# Mutating a minibinder against an archaeal DjlA domain protein

The surface this binder covers is mostly helical, with small and hydrophobic side chains set among charged ones. It belongs to an archaeal co-chaperone DjlA N-terminal domain-containing protein.

Target sequence: MLPDAIDFLEDSDREGYVRILIAMAGADGTLVREETAAIEAAMGRALIPPGKRDLLRQELKINLKIDEIIENMSDVAIRLALRDATIIGACDGEFQEEEVNFLRELAKRCELDDDALNRLFQWVDHGWSWLQDSREWLNLEKENNENVTVDSDD

Starting minibinder, 92 residues: SDFEELLRLFLDAVNEFDNRILSKGIDISEDELEEIFEEVWEDFLKRYKKVSDGDDEEFKEYVKDTLKWKLFIYAVFLRRAKKRKAKEEASS

Predicted starting complex, target first:
Amino acid sequence: MLPDAIDFLEDSDREGYVRILIAMAGADGTLVREETAAIEAAMGRALIPPGKRDLLRQELKINLKIDEIIENMSDVAIRLALRDATIIGACDGEFQEEEVNFLRELAKRCELDDDALNRLFQWVDHGWSWLQDSREWLNLEKENNENVTVDSDD
Amino acid sequence: SDFEELLRLFLDAVNEFDNRILSKGIDISEDELEEIFEEVWEDFLKRYKKVSDGDDEEFKEYVKDTLKWKLFIYAVFLRRAKKRKAKEEASS
């Protein structure tokens, strides 16, 4: 299960977060349908007002500069955006050089070195395995579940 | 019930993401969609027990957008896992 810190961000952090995702999707000059659909979902998840969403959609067509986006963002928001931009870049194959360069520059602003960024790439590659490992390792898939509640009518 | 409502919103999210959005490079079986829903349901139990009031369409759209985001993440994770397993089998 992924931590979901976006619920605790201020409005300006939420807009900056979305702008980083937009900048990542446009880093190689190609807009992939899955990436734009993910950005649309992210705008709703971040509670971006409809009028602001229209402005952000126009930014998909231009190159946003990292330093301008992050100027008014908290460190937490920038790091959350780095994590999620990495997921976006992983969605349809190998990372393009432009995408890796974007993530590396963003990681520098988070004071993260290449080793930390490589750990993030490995985390994305193994994300499904992390979700499944405890079930297989502990043999829980067909037994009574620990820490699961299915009746929640309160 | 909360389970039935979340399942309905999840199925709506899957339909809205449809084959045109998830089809390139991702082949998700019904069994894999069920696994994704289980992860979404577990996350929902931890989050929405605290904030569930379900009172308007804006809230339902927010929940659907959140489900779409999670569906995207898990689809990426699954695609990466399938690619890694295929590489390991080809090299054995």
């Amino acid at each position: 299960m992924l931590p979901d810190a976006i619920d605790f961000l201020e409005d300006s952090d939420r807009e900056g977060y979305v702008r980083i995702l937009i900048a990542m999707a446009g880093a190689d000059g190609t807009l992939v349908r899955e990436e734009t659909a993910a950005i649309e979902a992210a705008m709703g998840r971040a509670l971006i007002p409809p009028g602001k969403r229209d402005l952000l959609r126009q930014e998909l067509k231009i190159n946003l500069k990292i330093d301008e986006i992050i100027e008014n963002m908290s460190d937490v928001a920038i790091r959350l955006a780095l994590r999620d931009a990495t997921i976006i870049g992983a969605c349809d194959g190998e990372f393009q050089e432009e995408e890796v360069n974007f993530l590396r520059e963003l990681a520098k602003r988070c004071e993260l070195d290449d080793d930390a960024l490589n750990r993030l790439f490995q985390w994305v590659d193994h994300g499904w395995s992390w979700l499944q490992d405890s079930r297989e390792w502990l043999n829980l898939e067909k037994e009574n579940n620990e820490n699961v509640t299915v009746d929640s009518d309160d | 019930s909360d389970f039935e409502e979340l399942l309905r919103l999840f199925l709506d999210a899957v339909n809205e993401f449809d084959n045109r959005i998830l089809s390139k490079g991702i082949d998700i079986s019904e069994d894999e969609l069920e696994e994704i829903f289980e992860e979404v349901w577990e996350d929902f139990l931890k989050r929405y027990k605290k904030v569930s009031d379900g009172d308007d369409e804006e809230f339902k759209e927010y929940v659907k957008d959140t489900l779409k985001w999670k569906l995207f993440i898990y689809a990426v994770f699954l695609r990466r896992a399938k690619k890694r397993k295929a590489k390991e089998e080809a090299s054995s």

The binder's third helix makes most of the initial contacts, reaching from target Ala38 and Ala42 across Ile87 and Cys91 to Trp128. Each design mutates the running best, and its mutations carry forward only if it takes over that role. All structures and outcomes here come from computation, with nothing measured in the lab.

## What does E39D do?

Predicted binding is about the same. Glu39, on the binder's second helix, forms a salt bridge with target Arg135, while the shorter aspartate finds no lasting partner. That bridge appears dispensable, perhaps because binder Glu38 and Glu42 also pair with this arginine.

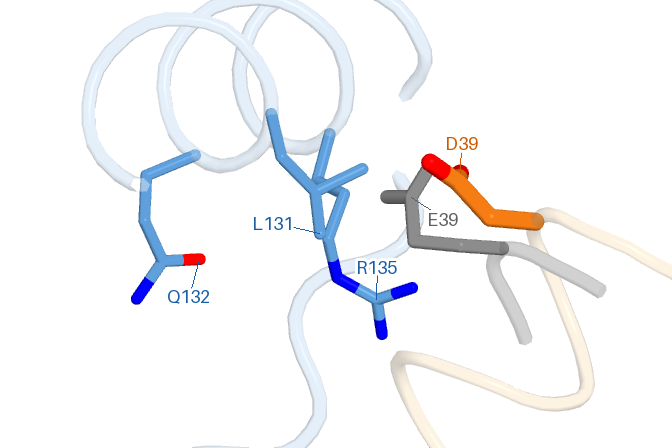
E39D near target Leu131, Gln132 and Arg135, with the old side chain gray, the new one orange and target residues blue. In every panel, a dashed line is a polar contact in that particular model; the text follows the consensus of the predictions, so the two can differ.

## How does R20D+W69Y fare?

This design is expected to be a much weaker binder. The first mutation removes a positive charge near target Arg33. The second replaces a tryptophan lying against target Leu21, Ala38, Ala42, Arg45, Asp84 and Ile88. Tyrosine hydrogen-bonds to target Tyr17 and Asp84 but covers less, and the binder shifts. Lost packing is a plausible cause, though neither mutation is tested alone.

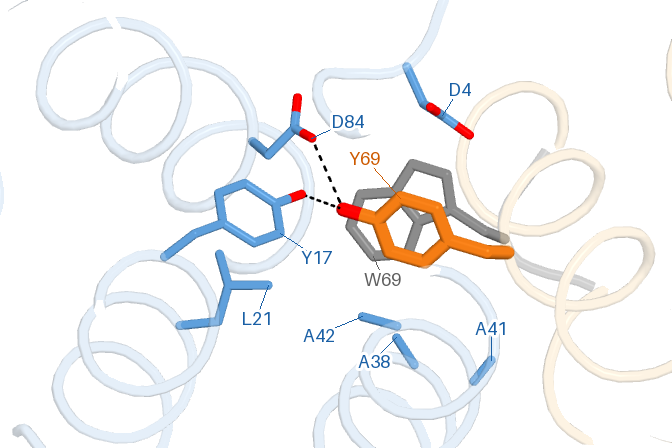
W69Y among target Tyr17, Leu21, Ala42 and Asp84.

## What happens with V76Y?

The mutation is predicted to destabilize the complex severely. Binder Val76, on the third helix, fits against target Ile87, Ala90 and Cys91. With tyrosine, no reliable binding arrangement emerges, suggesting that the site lacks room for a large ring.

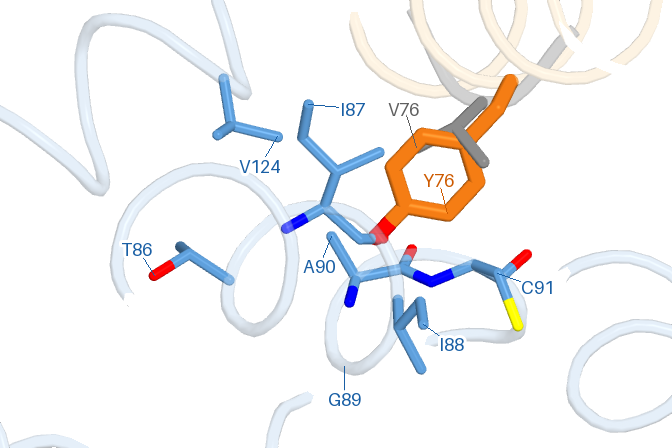
V76Y overlaid on the earlier pose, beside target Ile87, Ala90 and Cys91.

## What about K46N+F72L?

The pair is predicted to bind far worse. Originally, binder Lys46 touches target Met1, while Phe72 spans target Glu34, Ala38, Ile87, Ile88 and Cys91. Leucine may be too small to cover that patch, but the variant's placement is uncertain and either mutation could contribute.

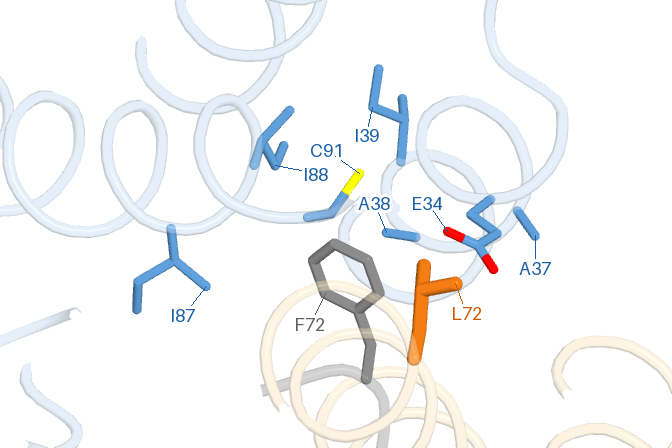
F72L overlaid on the earlier pose, near target Ala38, Ile87 and Ile88.

## Does S1A+I26V change anything?

Expected binding hardly moves. Both positions lie in binder loops and start without a consistent target contact. Ala1 stays unengaged and Val26 only grazes target Glu34, so these mild substitutions add little to the interface.

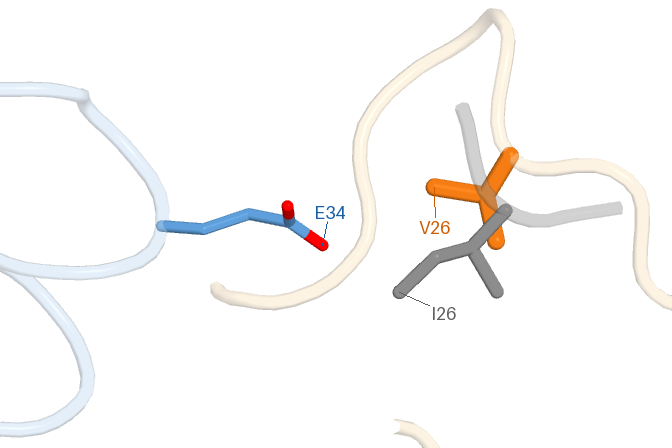
I26V beside target Glu34.

## Where does L22K+K83Y lead?

A much weaker binder is expected. Leu22, on the binder's first helix, only brushes target Glu34, whereas Lys83 forms a salt bridge with target Glu94. Tyrosine cannot supply that charge, and the new lysine might disturb the binder's own packing. Without a trustworthy complex, the cause stays open.

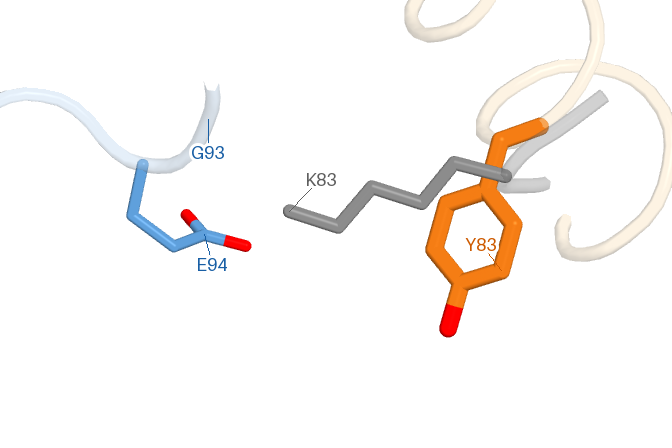
K83Y overlaid on the earlier pose, beside target Gly93 and Glu94.

## What comes of W69F+R84K?

Predicted binding is far worse, with no dependable structure for the complex. Phenylalanine offers less surface than Trp69 presents to target Ala38, Ala42 and Ile88, and lysine replaces an arginine resting on target His126. The smaller ring is a reasonable suspect, although the effects are not separated.

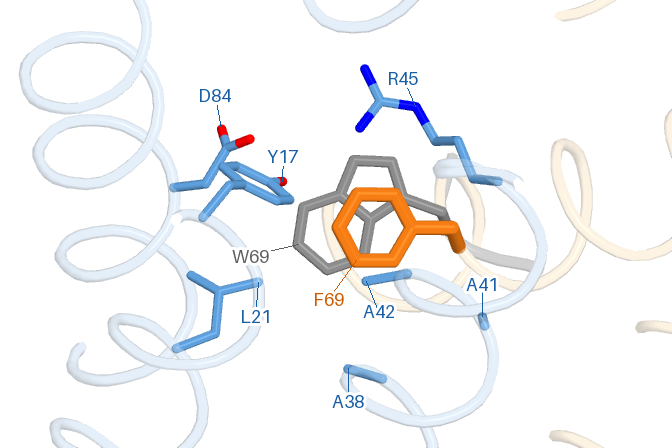
W69F overlaid on the earlier pose, among target Leu21, Ala38 and Ala42.

## How does F77L affect the complex?

It is predicted to destabilize the complex greatly. Binder Phe77 nestles among target Leu2, Trp123, Val124, Gly127 and Trp128, and the leucine variant cannot be placed with confidence. Hydrophobicity alone seems insufficient here, probably because a broad, flat ring better fills the space beside the glycine.

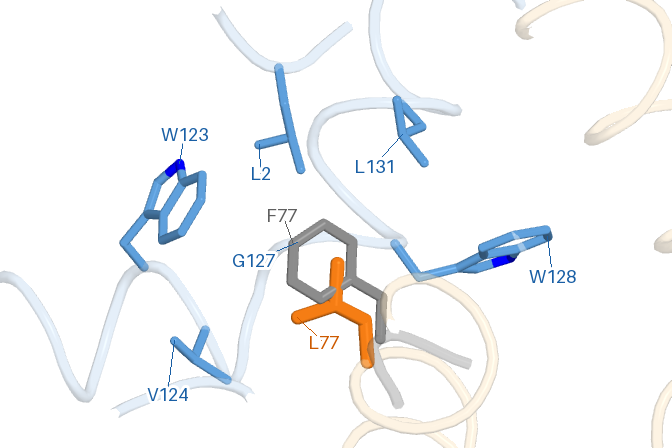
F77L overlaid on the earlier pose, near target Trp123, Val124, Gly127 and Trp128.

## What does L78A+R80Q do?

This design is predicted to bind worse. Ala78 still touches target Trp128, as leucine does. Binder Arg80 has a salt bridge to target Asp125 and a hydrogen bond to the Gly93 backbone; glutamine bonds to the target's Ala90 backbone instead and loses the charge pairing. The binder shifts, and its new contacts elsewhere apparently fail to compensate.

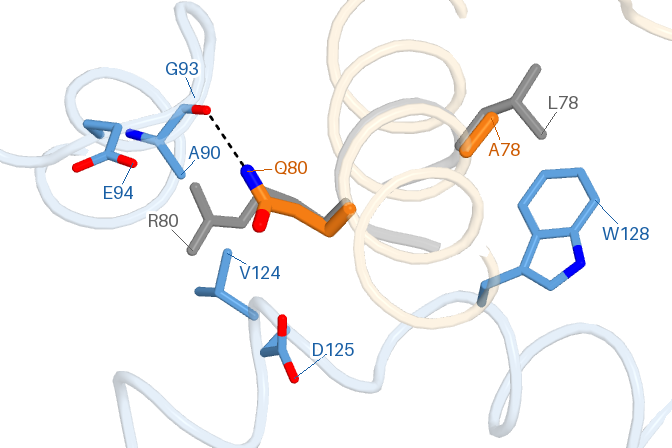
L78A+R80Q with target Ala90, Gly93, Asp125 and Trp128.

## And R80G+K83F?

The result is expected to be a far weaker binder, with no clear docking position. These mutations remove the binder charges that pair with target Asp125 and Glu94. Glycine also gives up side-chain packing and may loosen the third helix.

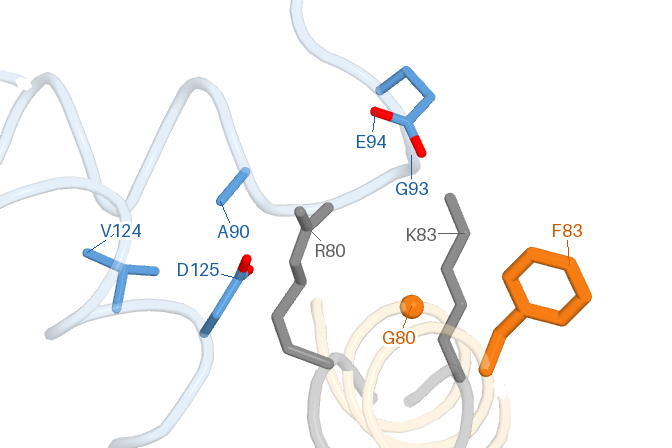
R80G+K83F overlaid on the earlier pose, near target Glu94 and Asp125.

## How does W69I+V76T turn out?

A large destabilization is predicted, and the binding geometry is unresolved. Isoleucine cannot match tryptophan's reach, while threonine brings a hydroxyl to the nonpolar patch at target Ile87, Ala90 and Cys91. Either could be costly.

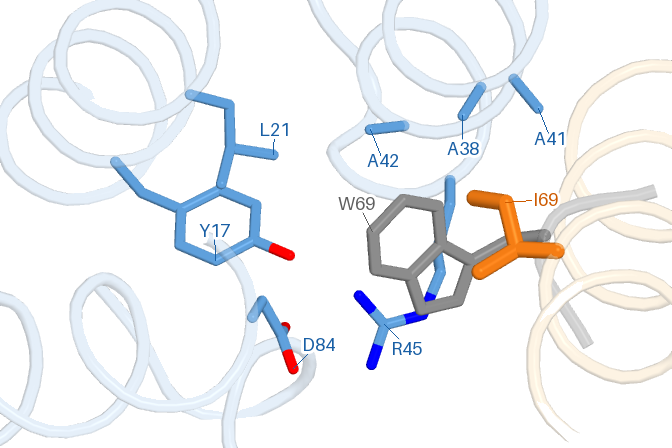
W69I overlaid on the earlier pose, among target Ala38, Ala42 and Arg45.

## What is the effect of I26Y?

The design is predicted to bind about equally well. Tyrosine reaches from a binder loop to target Glu34 and Cys91, hydrogen-bonding to the latter's backbone. Meanwhile, binder Arg79 loses its salt bridge with Glu34, so gain and loss may cancel.

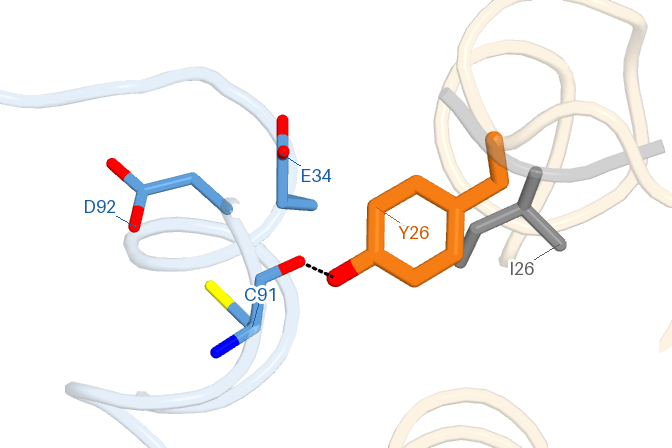
I26Y beside target Glu34, Cys91 and Asp92.

## What happens with K46R?

This design is predicted to bind better and replaces the starting sequence as the running best. Lys46, on the second helix, touches target Met1, yet arginine has no persistent partner, so local contacts do not explain the gain. The effect may be indirect: the binder shifts, bringing its Glu39, Arg47 and Val51 against target Met1, Asp7 and Leu47, respectively, while giving up some packing on target Ala37 and Trp128.

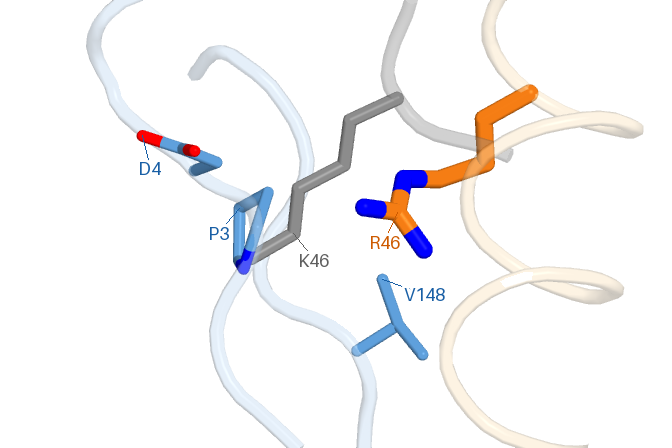
K46R near target Pro3, Asp4 and Val148, with the old binder overlaid on the new pose.

## How does D31E+R80K compare?

It is expected to be a weaker binder than the running best. Lys80 keeps arginine's packing and its hydrogen bond to the target's Gly93 backbone, but loses the salt bridge to target Asp125. Binder position 31, previously unengaged, now puts a negative charge near target Glu143. Both electrostatic changes could hurt.

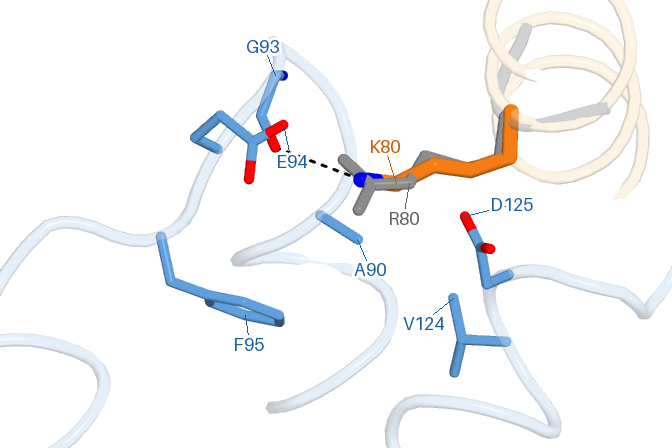
R80K among target Ala90, Gly93 and Asp125.

## What about F72Y+F77W?

Together they are predicted to destabilize the complex. Both rings retain most of their partners, with Tyr72 adding target Ile87 and Trp77 trading it for target Gly127 and Leu131. However, the binder moves and loses the contacts gained with K46R, so the larger rings may impose a poorer overall fit.

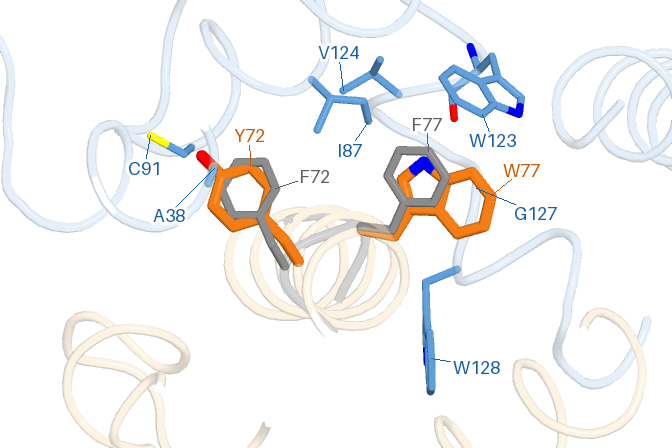
F72Y+F77W with target Ala38, Ile87, Trp123 and Trp128.

## Where does R47E+R80W lead?

A stronger binder is expected, and this becomes the running best, retaining K46R. Glu47 gives up arginine's salt bridges with target Asp4 and Asp7. Trp80 loses the bridge to target Asp125 but spreads over Ala90, Gly93, Glu94, Phe95, Val124 and Asp125, hydrogen-bonding to the Ala90 backbone. The binder also resettles, bringing its first helix against target Trp128 and Arg135. Broader packing plausibly outweighs the lost charge pairs, though neither mutation can take sole credit.

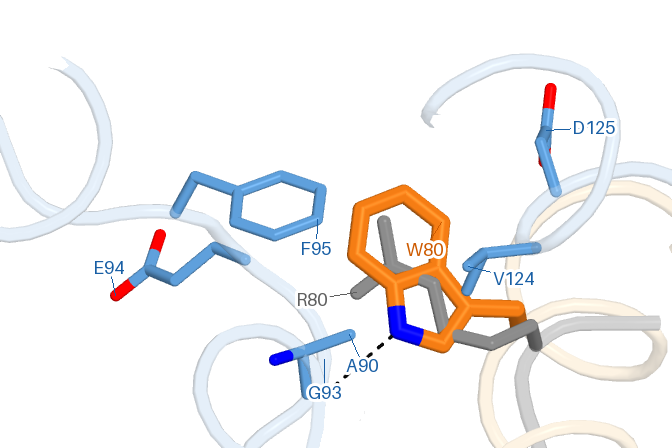
R80W among target Ala90, Glu94, Phe95, Val124 and Asp125.

## What does K24L+R79K do?

The pair is predicted to bind much worse, leaving the binder's placement in doubt. Its Lys24 has no regular target partner, but Arg79 engages both target Glu34 and the Cys91 backbone. Lysine may be unable to serve both, although an effect of Leu24 cannot be excluded.

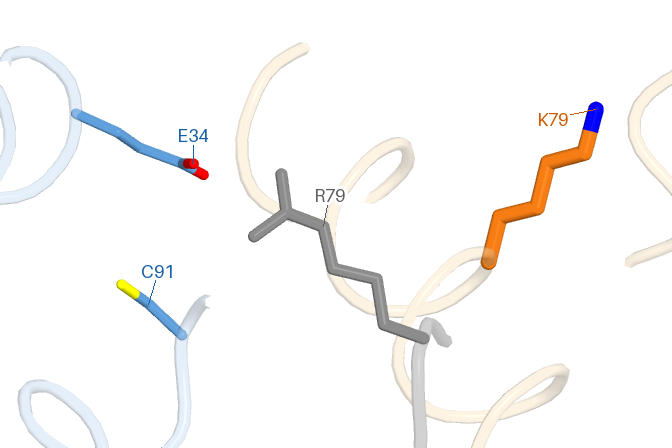
R79K overlaid on the earlier pose, beside target Glu34 and Cys91.

## How does K50R+L78K fare?

These mutations are predicted to destabilize the complex sharply, and no convincing bound structure appears. Binder Lys50 makes no sustained target contact, while Leu78 lies against target Trp128. Putting a charge into that hydrophobic contact seems the likelier problem.

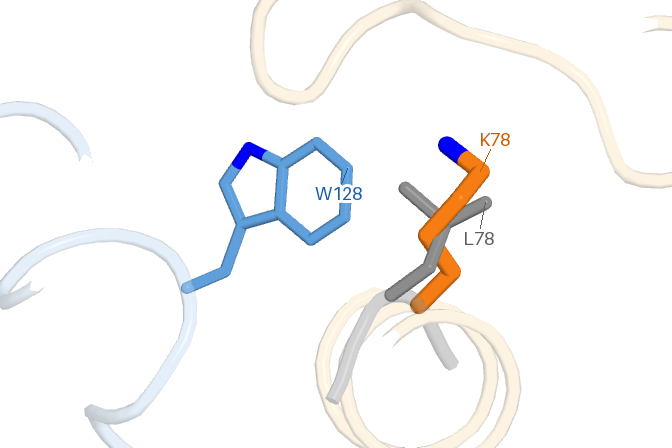
L78K overlaid on the earlier pose, beside target Trp128.

## What this target wants from a binder

The best design overall carries K46R+R47E+R80W and is predicted to bind far better than the start, with a confidently modelled interface.

Final sequence: SDFEELLRLFLDAVNEFDNRILSKGIDISEDELEEIFEEVWEDFLREYKKVSDGDDEEFKEYVKDTLKWKLFIYAVFLRWAKKRKAKEEASS

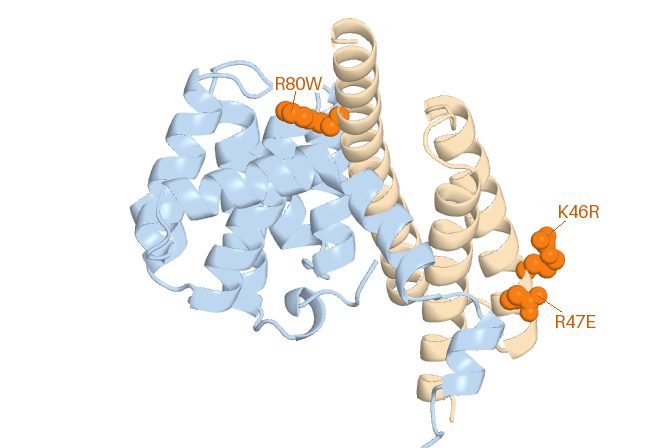
The final complex, with the target pale blue, the binder pale orange and the mutated side chains as orange spheres.

The predictions favor a closely fitted hydrophobic face on the binder's third helix. Single mutations support compact Val76 against target Ile87, Ala90 and Cys91, and aromatic Phe77 beside target Trp123 and Trp128. Paired mutations suggest, less directly, keeping the rings of binder Trp69 and Phe72, nonpolar Leu78, and Arg79 for its grip on target Glu34 and Cys91.

They also favor arginine at binder position 46, for unclear reasons, and tryptophan at 80 alongside glutamate at 47. Positions 26 and 39 tolerate the substitutions tried. The changes to avoid are a bulky ring at 76 and leucine at 77, and probably also smaller side chains at 69 or 72 and a charge at 78.